Client: The target is a lipocalin-like protein from Chitinophaga, and the site spans several strands and their neighbouring loops.

Target sequence: MKRLLVLLIMFTGFVNVTHGQQEASDSIAILGEWNIFGVQAEMYSQQDGILLEKRSTDPRVEDGQLKMGIPQHIRFTEDSCFLGGREAIAGGYDLIRGGLLRVKQVINSRIPAIMKTYQYVLAPGVLTLTLPSVYYQDTGRGEAVKVVYQCQYKRN

Starting minibinder, 63 residues: QYKVKFKNEDLAEDLIHYLYFNFDRIPLVAFDPKTKTYIVVLDDPNDEVLKIIELFLEAEEEQ

Co-folded model of the target and the binder:
Amino acid sequence: MKRLLVLLIMFTGFVNVTHGQQEASDSIAILGEWNIFGVQAEMYSQQDGILLEKRSTDPRVEDGQLKMGIPQHIRFTEDSCFLGGREAIAGGYDLIRGGLLRVKQVINSRIPAIMKTYQYVLAPGVLTLTLPSVYYQDTGRGEAVKVVYQCQYKRN
Amino acid sequence: QYKVKFKNEDLAEDLIHYLYFNFDRIPLVAFDPKTKTYIVVLDDPNDEVLKIIELFLEAEEEQ
Repeated sequence: MKRLLVLLIMFTGFVNVTHGQQEASDSIAILGEWNIFGVQAEMYSQQDGILLEKRSTDPRVEDGQLKMGIPQHIRFTEDSCFLGGREAIAGGYDLIRGGLLRVKQVINSRIPAIMKTYQYVLAPGVLTLTLPSVYYQDTGRGEAVKVVYQCQYKRN
Repeated sequence: QYKVKFKNEDLAEDLIHYLYFNFDRIPLVAFDPKTKTYIVVLDDPNDEVLKIIELFLEAEEEQ
């Protein structure tokens, strides 16, 4: 019985090691509360992918021109995250190989859960998220553009 | 070409991410400043996509 238990523990530990040490370390380091302190926006042409414009903004001084859903506060627990902003998002999450954060958002009981994928970079005391982006028709330019928001958070 | 209008920008973006993740579609968003609406534009929706769009529209009406 004790020999079987030791084998199970060793197998579980071996499997954890083979799943990538960066995600395991990040799953501990990401826990807790984070407050936004920086936002950079980059606008790209759909036609050729060239950077058209880059600007930094104060995330606390929100006008109607900033992307919707920039979370001002974030909380991670072991099984859930809370993205707090104009739209509050609460749900399960996964850290995935390659610096991806996948968040499961439930709107209501009739709509299947929405999977939103963020890019994340975690450094000591600093979390950087690249928000999911969409293409917008830019009336002034007469072309579709993609605005990429990169948001910086410090540990509370 | 199919167009669906939302007053809530968050719901319009949520629909786009749902369609991208589940149906590998890449819709476009246009903003109409006159009506303050967000127009999601996509091509050739099947019945399943149309049903999902209807659910998002109902969710907006219930807010």

How do they meet?

Consultant: All the structures and binding outcomes here are computed predictions, not measurements. The binder's first helix lies across hydrophobic and charged target residues, its second strand pairs with the backbone of target Y135 and Q137, and its second helix meets the target loop carrying R110 and I111. This design is our reference until a mutant improves on it.

Client: What happens with A30D in the binder's second strand, plus F56Y and E62K in its second helix?

Consultant: That mutant is predicted to bind far worse. In the reference, A30 grazes target Q137, F56 rests against target I107, I111 and I114, and E62 forms a salt bridge with target R110. The mutant has no reliable placement. A hydroxyl among isoleucines or a lysine beside arginine could be costly, but no substitution can be singled out.

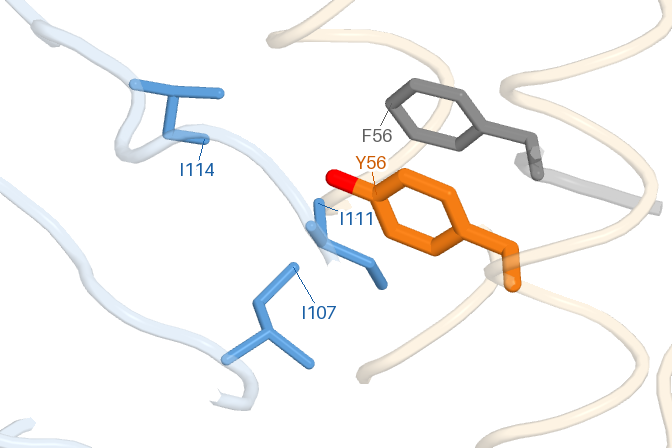
F56Y near target I107, I111 and I114, with the old side chain gray, the new one orange and target residues blue. Each close-up shows one of several predicted models, with close polar atoms joined by dashes; some don't hold up in repeat predictions, and the text doesn't count them.

Client: And L28V and V29T in the second strand, with F56Y?

Consultant: Again, predicted binding is far worse. Binder L28 normally leans on target Y135, while V29 supplies the backbone pairing and touches target Y136. Shortening one and making the other polar may weaken that pairing, but F56Y is present too, and the new contacts are uncertain.

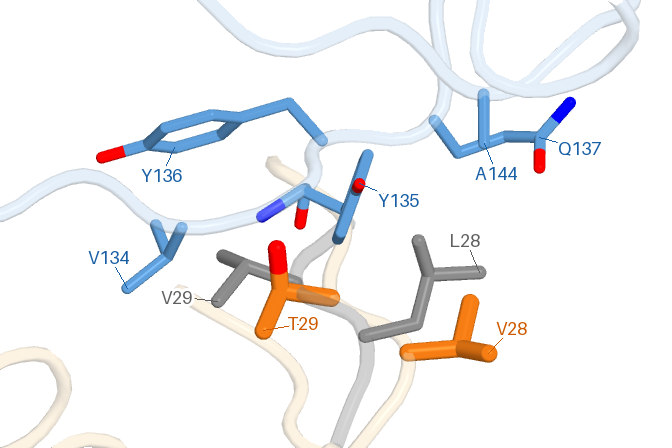
V29T and L28V, laid onto the reference pose, with target V134, Y135, Y136, Q137 and A144.

Client: How about H17N in the first helix, together with A30F and L55Q?

Consultant: This combination is also predicted to bind far worse. Beforehand, H17 touches target P132, A30 lies at the edge of target Q137, and L55 sits against target R110 and I111. No dependable arrangement emerges afterwards, so lost packing and crowding at position 30 both remain possible causes.

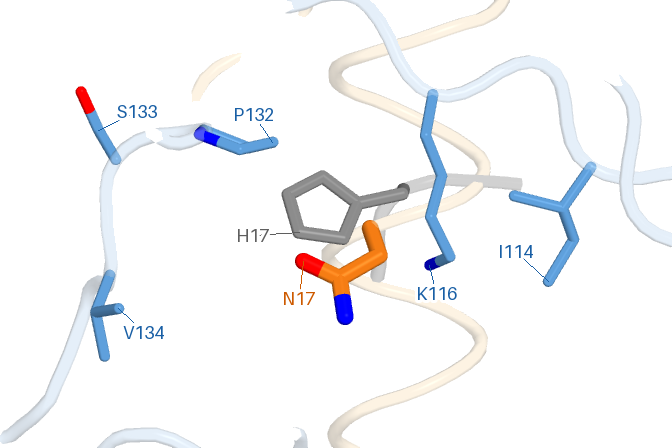
H17N with target I114, K116, P132, S133 and V134.

Client: What does L55F do alone, in the second helix?

Consultant: It is enough to make predicted binding far worse. Leucine fits against target R110 and I111, whereas the phenylalanine mutant cannot be placed with confidence. Both are hydrophobic, which suggests that size or shape matters here.

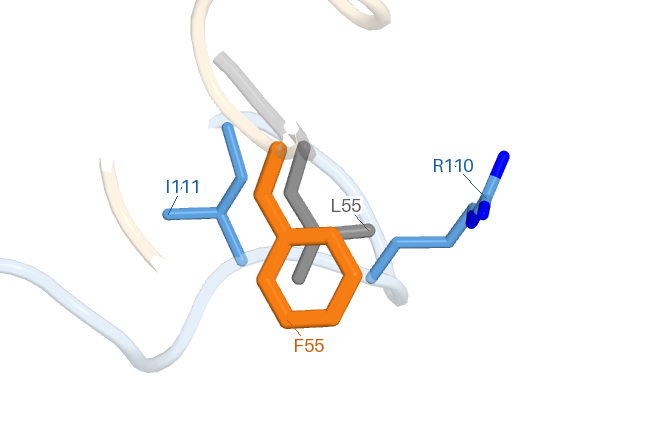
L55F beside target R110 and I111.

Client: And F21W, in the first helix?

Consultant: The mutant is predicted to bind about as well as the reference, so F21 stays. Tryptophan keeps the contact with target M115 and also reaches target R102, but the larger ring brings no evident benefit.

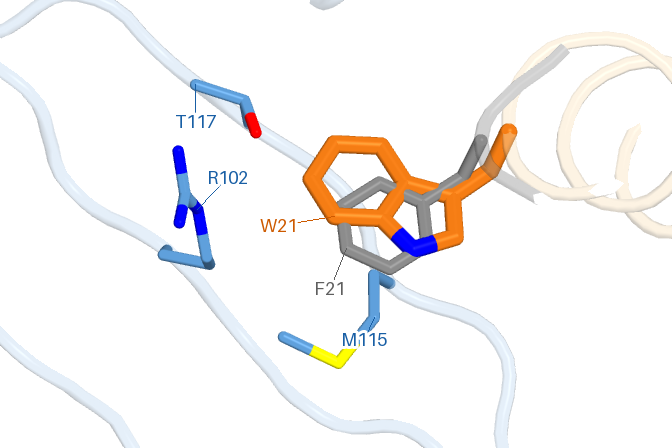
F21W with target R102, M115 and T117.

Client: What about E58S in the second helix?

Consultant: It is predicted to bind worse. E58 forms a salt bridge with target R110, which the short, neutral serine hardly reaches. Binder F21 also loses target M115. New hydrogen bonds, from binder E9 to the target M68 backbone and from binder D14 to target Q105, apparently do not compensate.

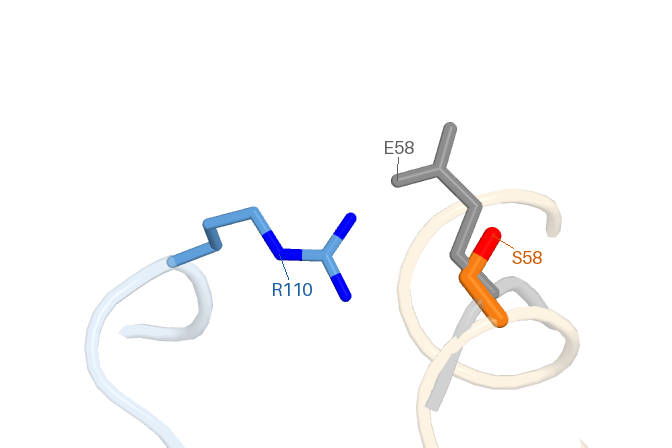
E58S beside target R110.

Client: How does L55I fare?

Consultant: Binding is predicted to be worse. Leucine's packing against target R110 and I111 gives way to an uncertain placement. Isoleucine is the same size but branches nearer the backbone, which suits helices less well. Taken with L55F, this suggests a preference for leucine's particular shape.

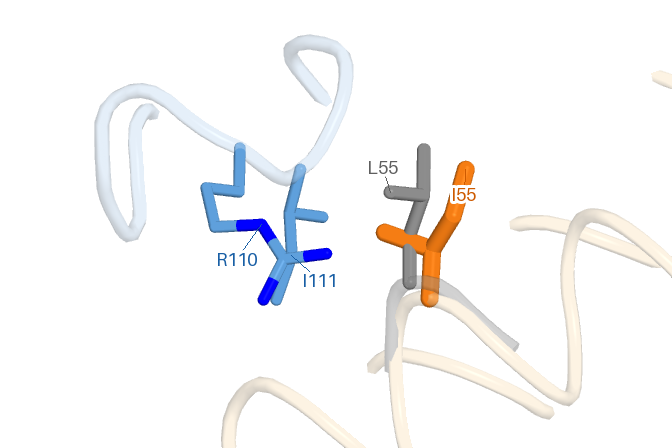
L55I beside target R110 and I111.

Client: What comes of E13F in the first helix?

Consultant: This mutant is predicted to bind better and becomes the reference. Glutamate's salt bridge with target K67 is exchanged for ring packing against target M68, G69 and V134. Covering that largely nonpolar patch is probably worth more than an exposed charge pair.

Nearby, binder E9 gains a hydrogen bond to the target G69 backbone, and binder H17 and F21 both engage target K116. Some packing is lost, including binder H17 on target P132 and binder F56 on target I114.

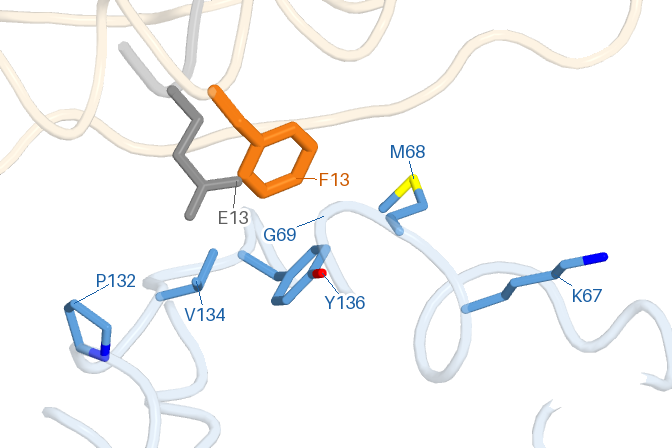
E13F with target K67, M68, G69, P132, V134 and Y136.

Client: With F13 in place, what about Q1Y at the N-terminus, plus D10N and D14G in the first helix?

Consultant: Together they are predicted to bind worse. Q1 and D10 only brush the target, and their replacements make no lasting contact. D14 has more to lose: a hydrogen bond to target Q105, a salt bridge with K116, and packing on I107 and I114. Glycine scarcely touches those isoleucines, and binder H17 loses its bond to target K116. Since glycine also tends to destabilize helices, D14G is a plausible cause, though it is not isolated.

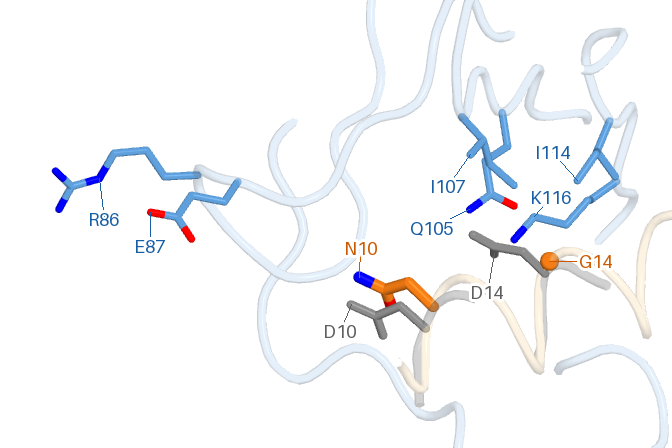
D14G and D10N with target R86, E87, Q105, I107, I114 and K116.

Client: And D24G, in the loop after the first helix?

Consultant: Predicted binding is essentially unchanged, and the reference stays. Neither aspartate nor glycine holds a contact with the target there.

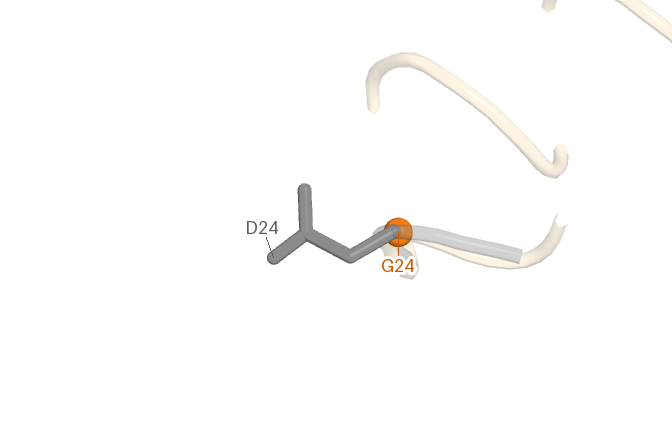
D24G, with no target residue close enough to draw.

Client: What does D10R do?

Consultant: The prediction is for worse binding. Aspartate lightly touches target R86, while arginine instead forms a hydrogen bond to the target L83 backbone. A positive charge near R86 may be unfavorable, although the contacts alone do not explain the decline.

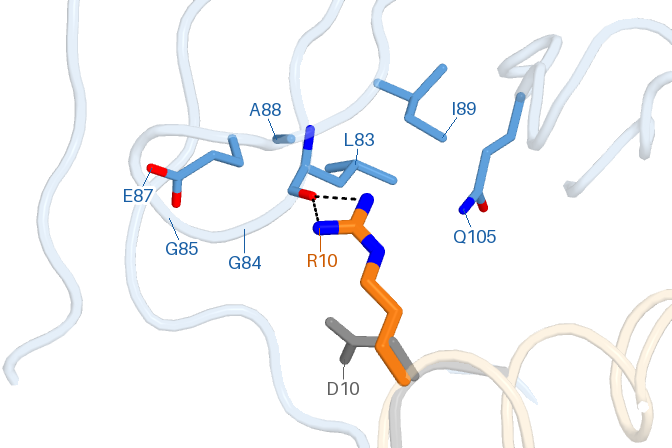
D10R with target L83, G84, G85, E87, A88, I89 and Q105.

Client: How about F13Y, D14E and F21E, all in the first helix?

Consultant: That mutant is predicted to bind worse. Y13 keeps phenylalanine's partners. E14 retains target K116 and I107 but loses Q105 and I114, and E21 gives up the ring's packing on target K116, T117 and P132. The binder also shifts, with its Y20 gaining target Y135 as its L28 loses it. Reduced packing along the helix may contribute, but the three effects cannot be separated.

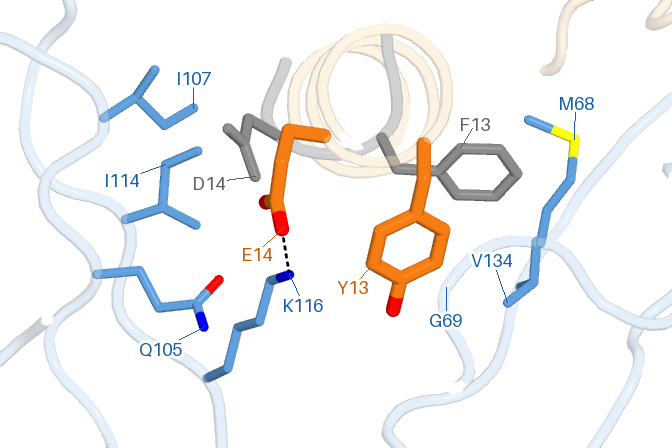
D14E and F13Y with target M68, G69, Q105, I107, I114, K116 and V134.

Client: And L55F, F56H and E58N in the second helix?

Consultant: Predicted binding is far worse. The original residues cover target I107, R110 and I111 and pair a negative charge with R110, while the mutant has no trustworthy pose. L55F is harmful alone in the starting design, and a more polar ring and a lost charge may add to that.

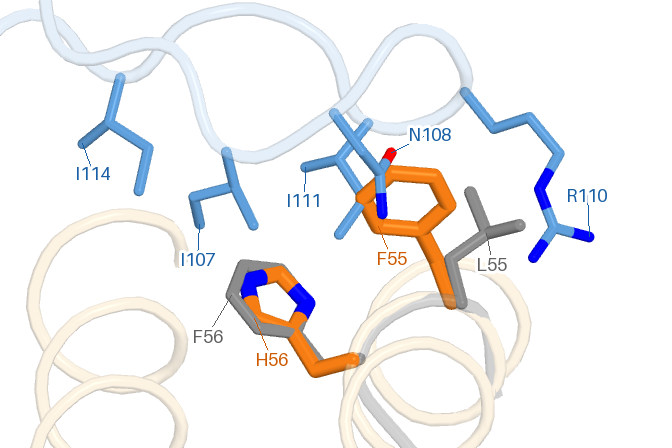
L55F and F56H, laid onto the reference pose, with target I107, N108, R110, I111 and I114.

Client: What about D14S alone?

Consultant: With serine, the design is predicted to bind worse. It forms hydrogen bonds to target Q105 and K116, but the salt bridge and the packing on target I107 and I114 are gone. Hydrogen bonding alone seems not to replace aspartate's charge and size.

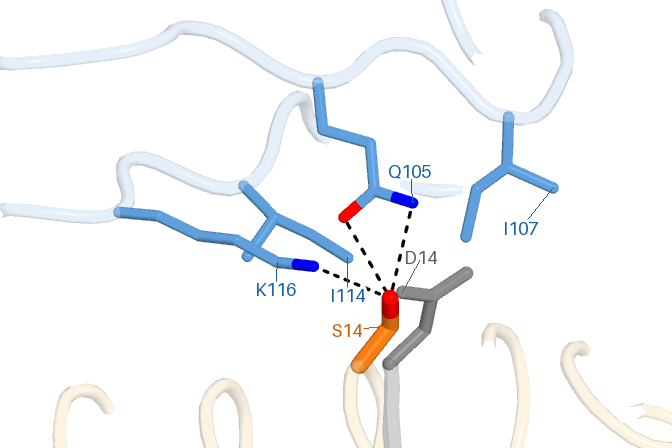
D14S with target Q105, I107, I114 and K116.

Client: What happens with F6I in the first strand, D24G in the loop and V41M in the third strand?

Consultant: The mutant is predicted to bind better, so all three substitutions enter the reference. Positions 6 and 24 have no stable target contact before or after. The longer M41 packs against target Q137, which valine only skims.

Elsewhere, binder F13 trades target G69 for Y136, binder F21 adds target I114, and binder N22 forms a hydrogen bond to the target A113 backbone. Binder L28 and F31 lose some packing. Methionine's reach or an adjustment within the binder could be responsible, but neither is isolated.

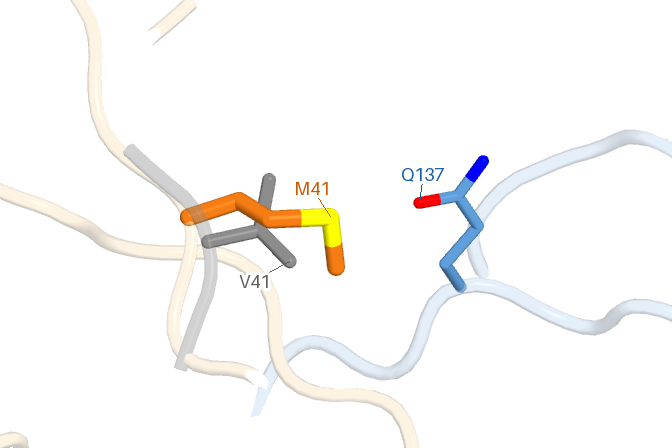
V41M beside target Q137.

Client: How does F21W fare in this reference?

Consultant: Here it is predicted to bind worse. F21 now nestles among target I114, M115, K116, T117 and P132, whereas tryptophan merely grazes M115. The hydrogen bonds from binder H17 and N22 also disappear. A substitution tolerated in the starting design may become too bulky once its surroundings fit more closely.

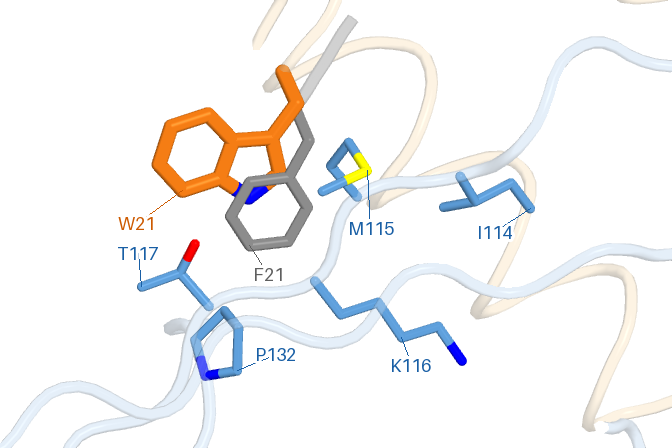
F21W with target I114, M115, K116, T117 and P132.

Client: And F21E?

Consultant: It too is predicted to bind worse. Glutamate keeps only a faint contact with target M115, and the same hydrogen bonds are lost. A charged, flexible side chain is probably a poor substitute for a ring lying on nonpolar surface, even with target K116 nearby.

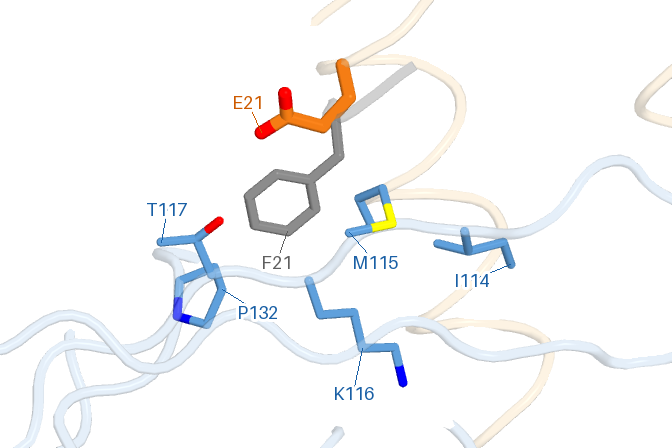
F21E with target I114, M115, K116, T117 and P132.

Client: What about F23L, at the end of the first helix?

Consultant: Predicted binding is better, and this becomes the reference. Neither residue makes steady contact with the target. Binder F13 moves back from target Y136 to G69, and binder I52 loses target P112. These changes do not explain the gain, which may arise within the binder's own fold.

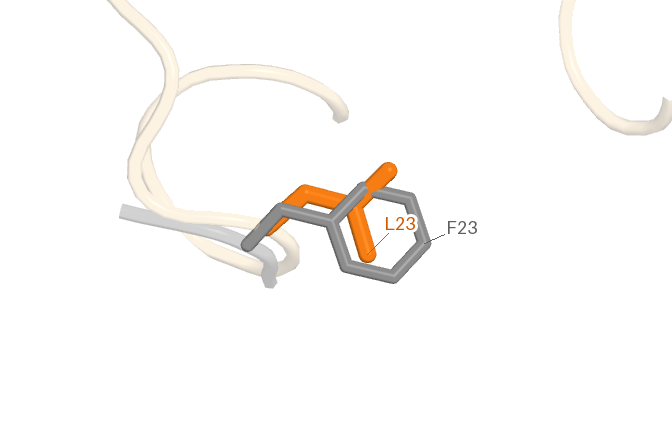
F23L, with no target residue close enough to draw.

Client: And D10E?

Consultant: It is predicted to bind much the same, so D10 stays. Aspartate rests against target R86, while glutamate touches it only lightly but preserves the negative charge.

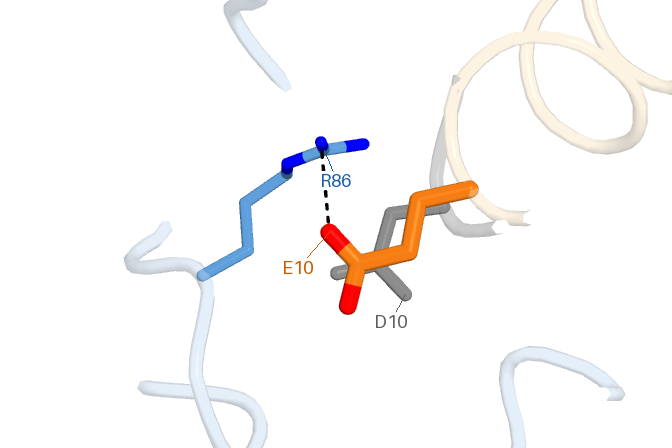
D10E beside target R86.

Client: Which design is best overall?

Consultant: The one carrying F6I, E13F, F23L, D24G and V41M. It is predicted to bind far better than the starting design, and its interface is modelled with confidence.

Final sequence: QYKVKIKNEDLAFDLIHYLYFNLGRIPLVAFDPKTKTYIVMLDDPNDEVLKIIELFLEAEEEQ

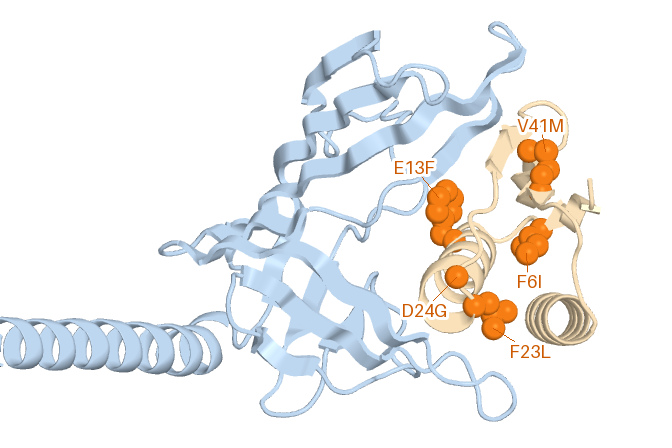
The whole final complex, with the target pale blue, the binder pale orange and side chains that differ from the start as orange spheres.

Client: So what does this target want from a binder?

Consultant: The predictions favor a first helix with phenylalanine at 13, covering target M68, G69 and V134, and at 21, against target I114 through T117 and P132. Between them, they favor aspartate at 14, which in the final design bonds to target Q105 and pairs with target R86. Binder E9, H17 and N22 add hydrogen bonds, and position 10 accepts either acidic residue.

In the binder's sheet, the favored design keeps hydrophobic L28 and V29 along target Y135 to Q137, with backbone pairing through V29 and with M41 against Q137. In the second helix, it keeps leucine at 55 and phenylalanine at 56 against target I111, and glutamates at 58 and 62 for target R110. Of these, only positions 55 and 58 have support from single substitutions. Away from the interface, leucine is favored over phenylalanine at 23.

The predictions argue against phenylalanine or isoleucine at binder position 55, serine at 14 or 58, arginine at 10, and glutamate at 21, as well as tryptophan at 21 once that position is closely packed.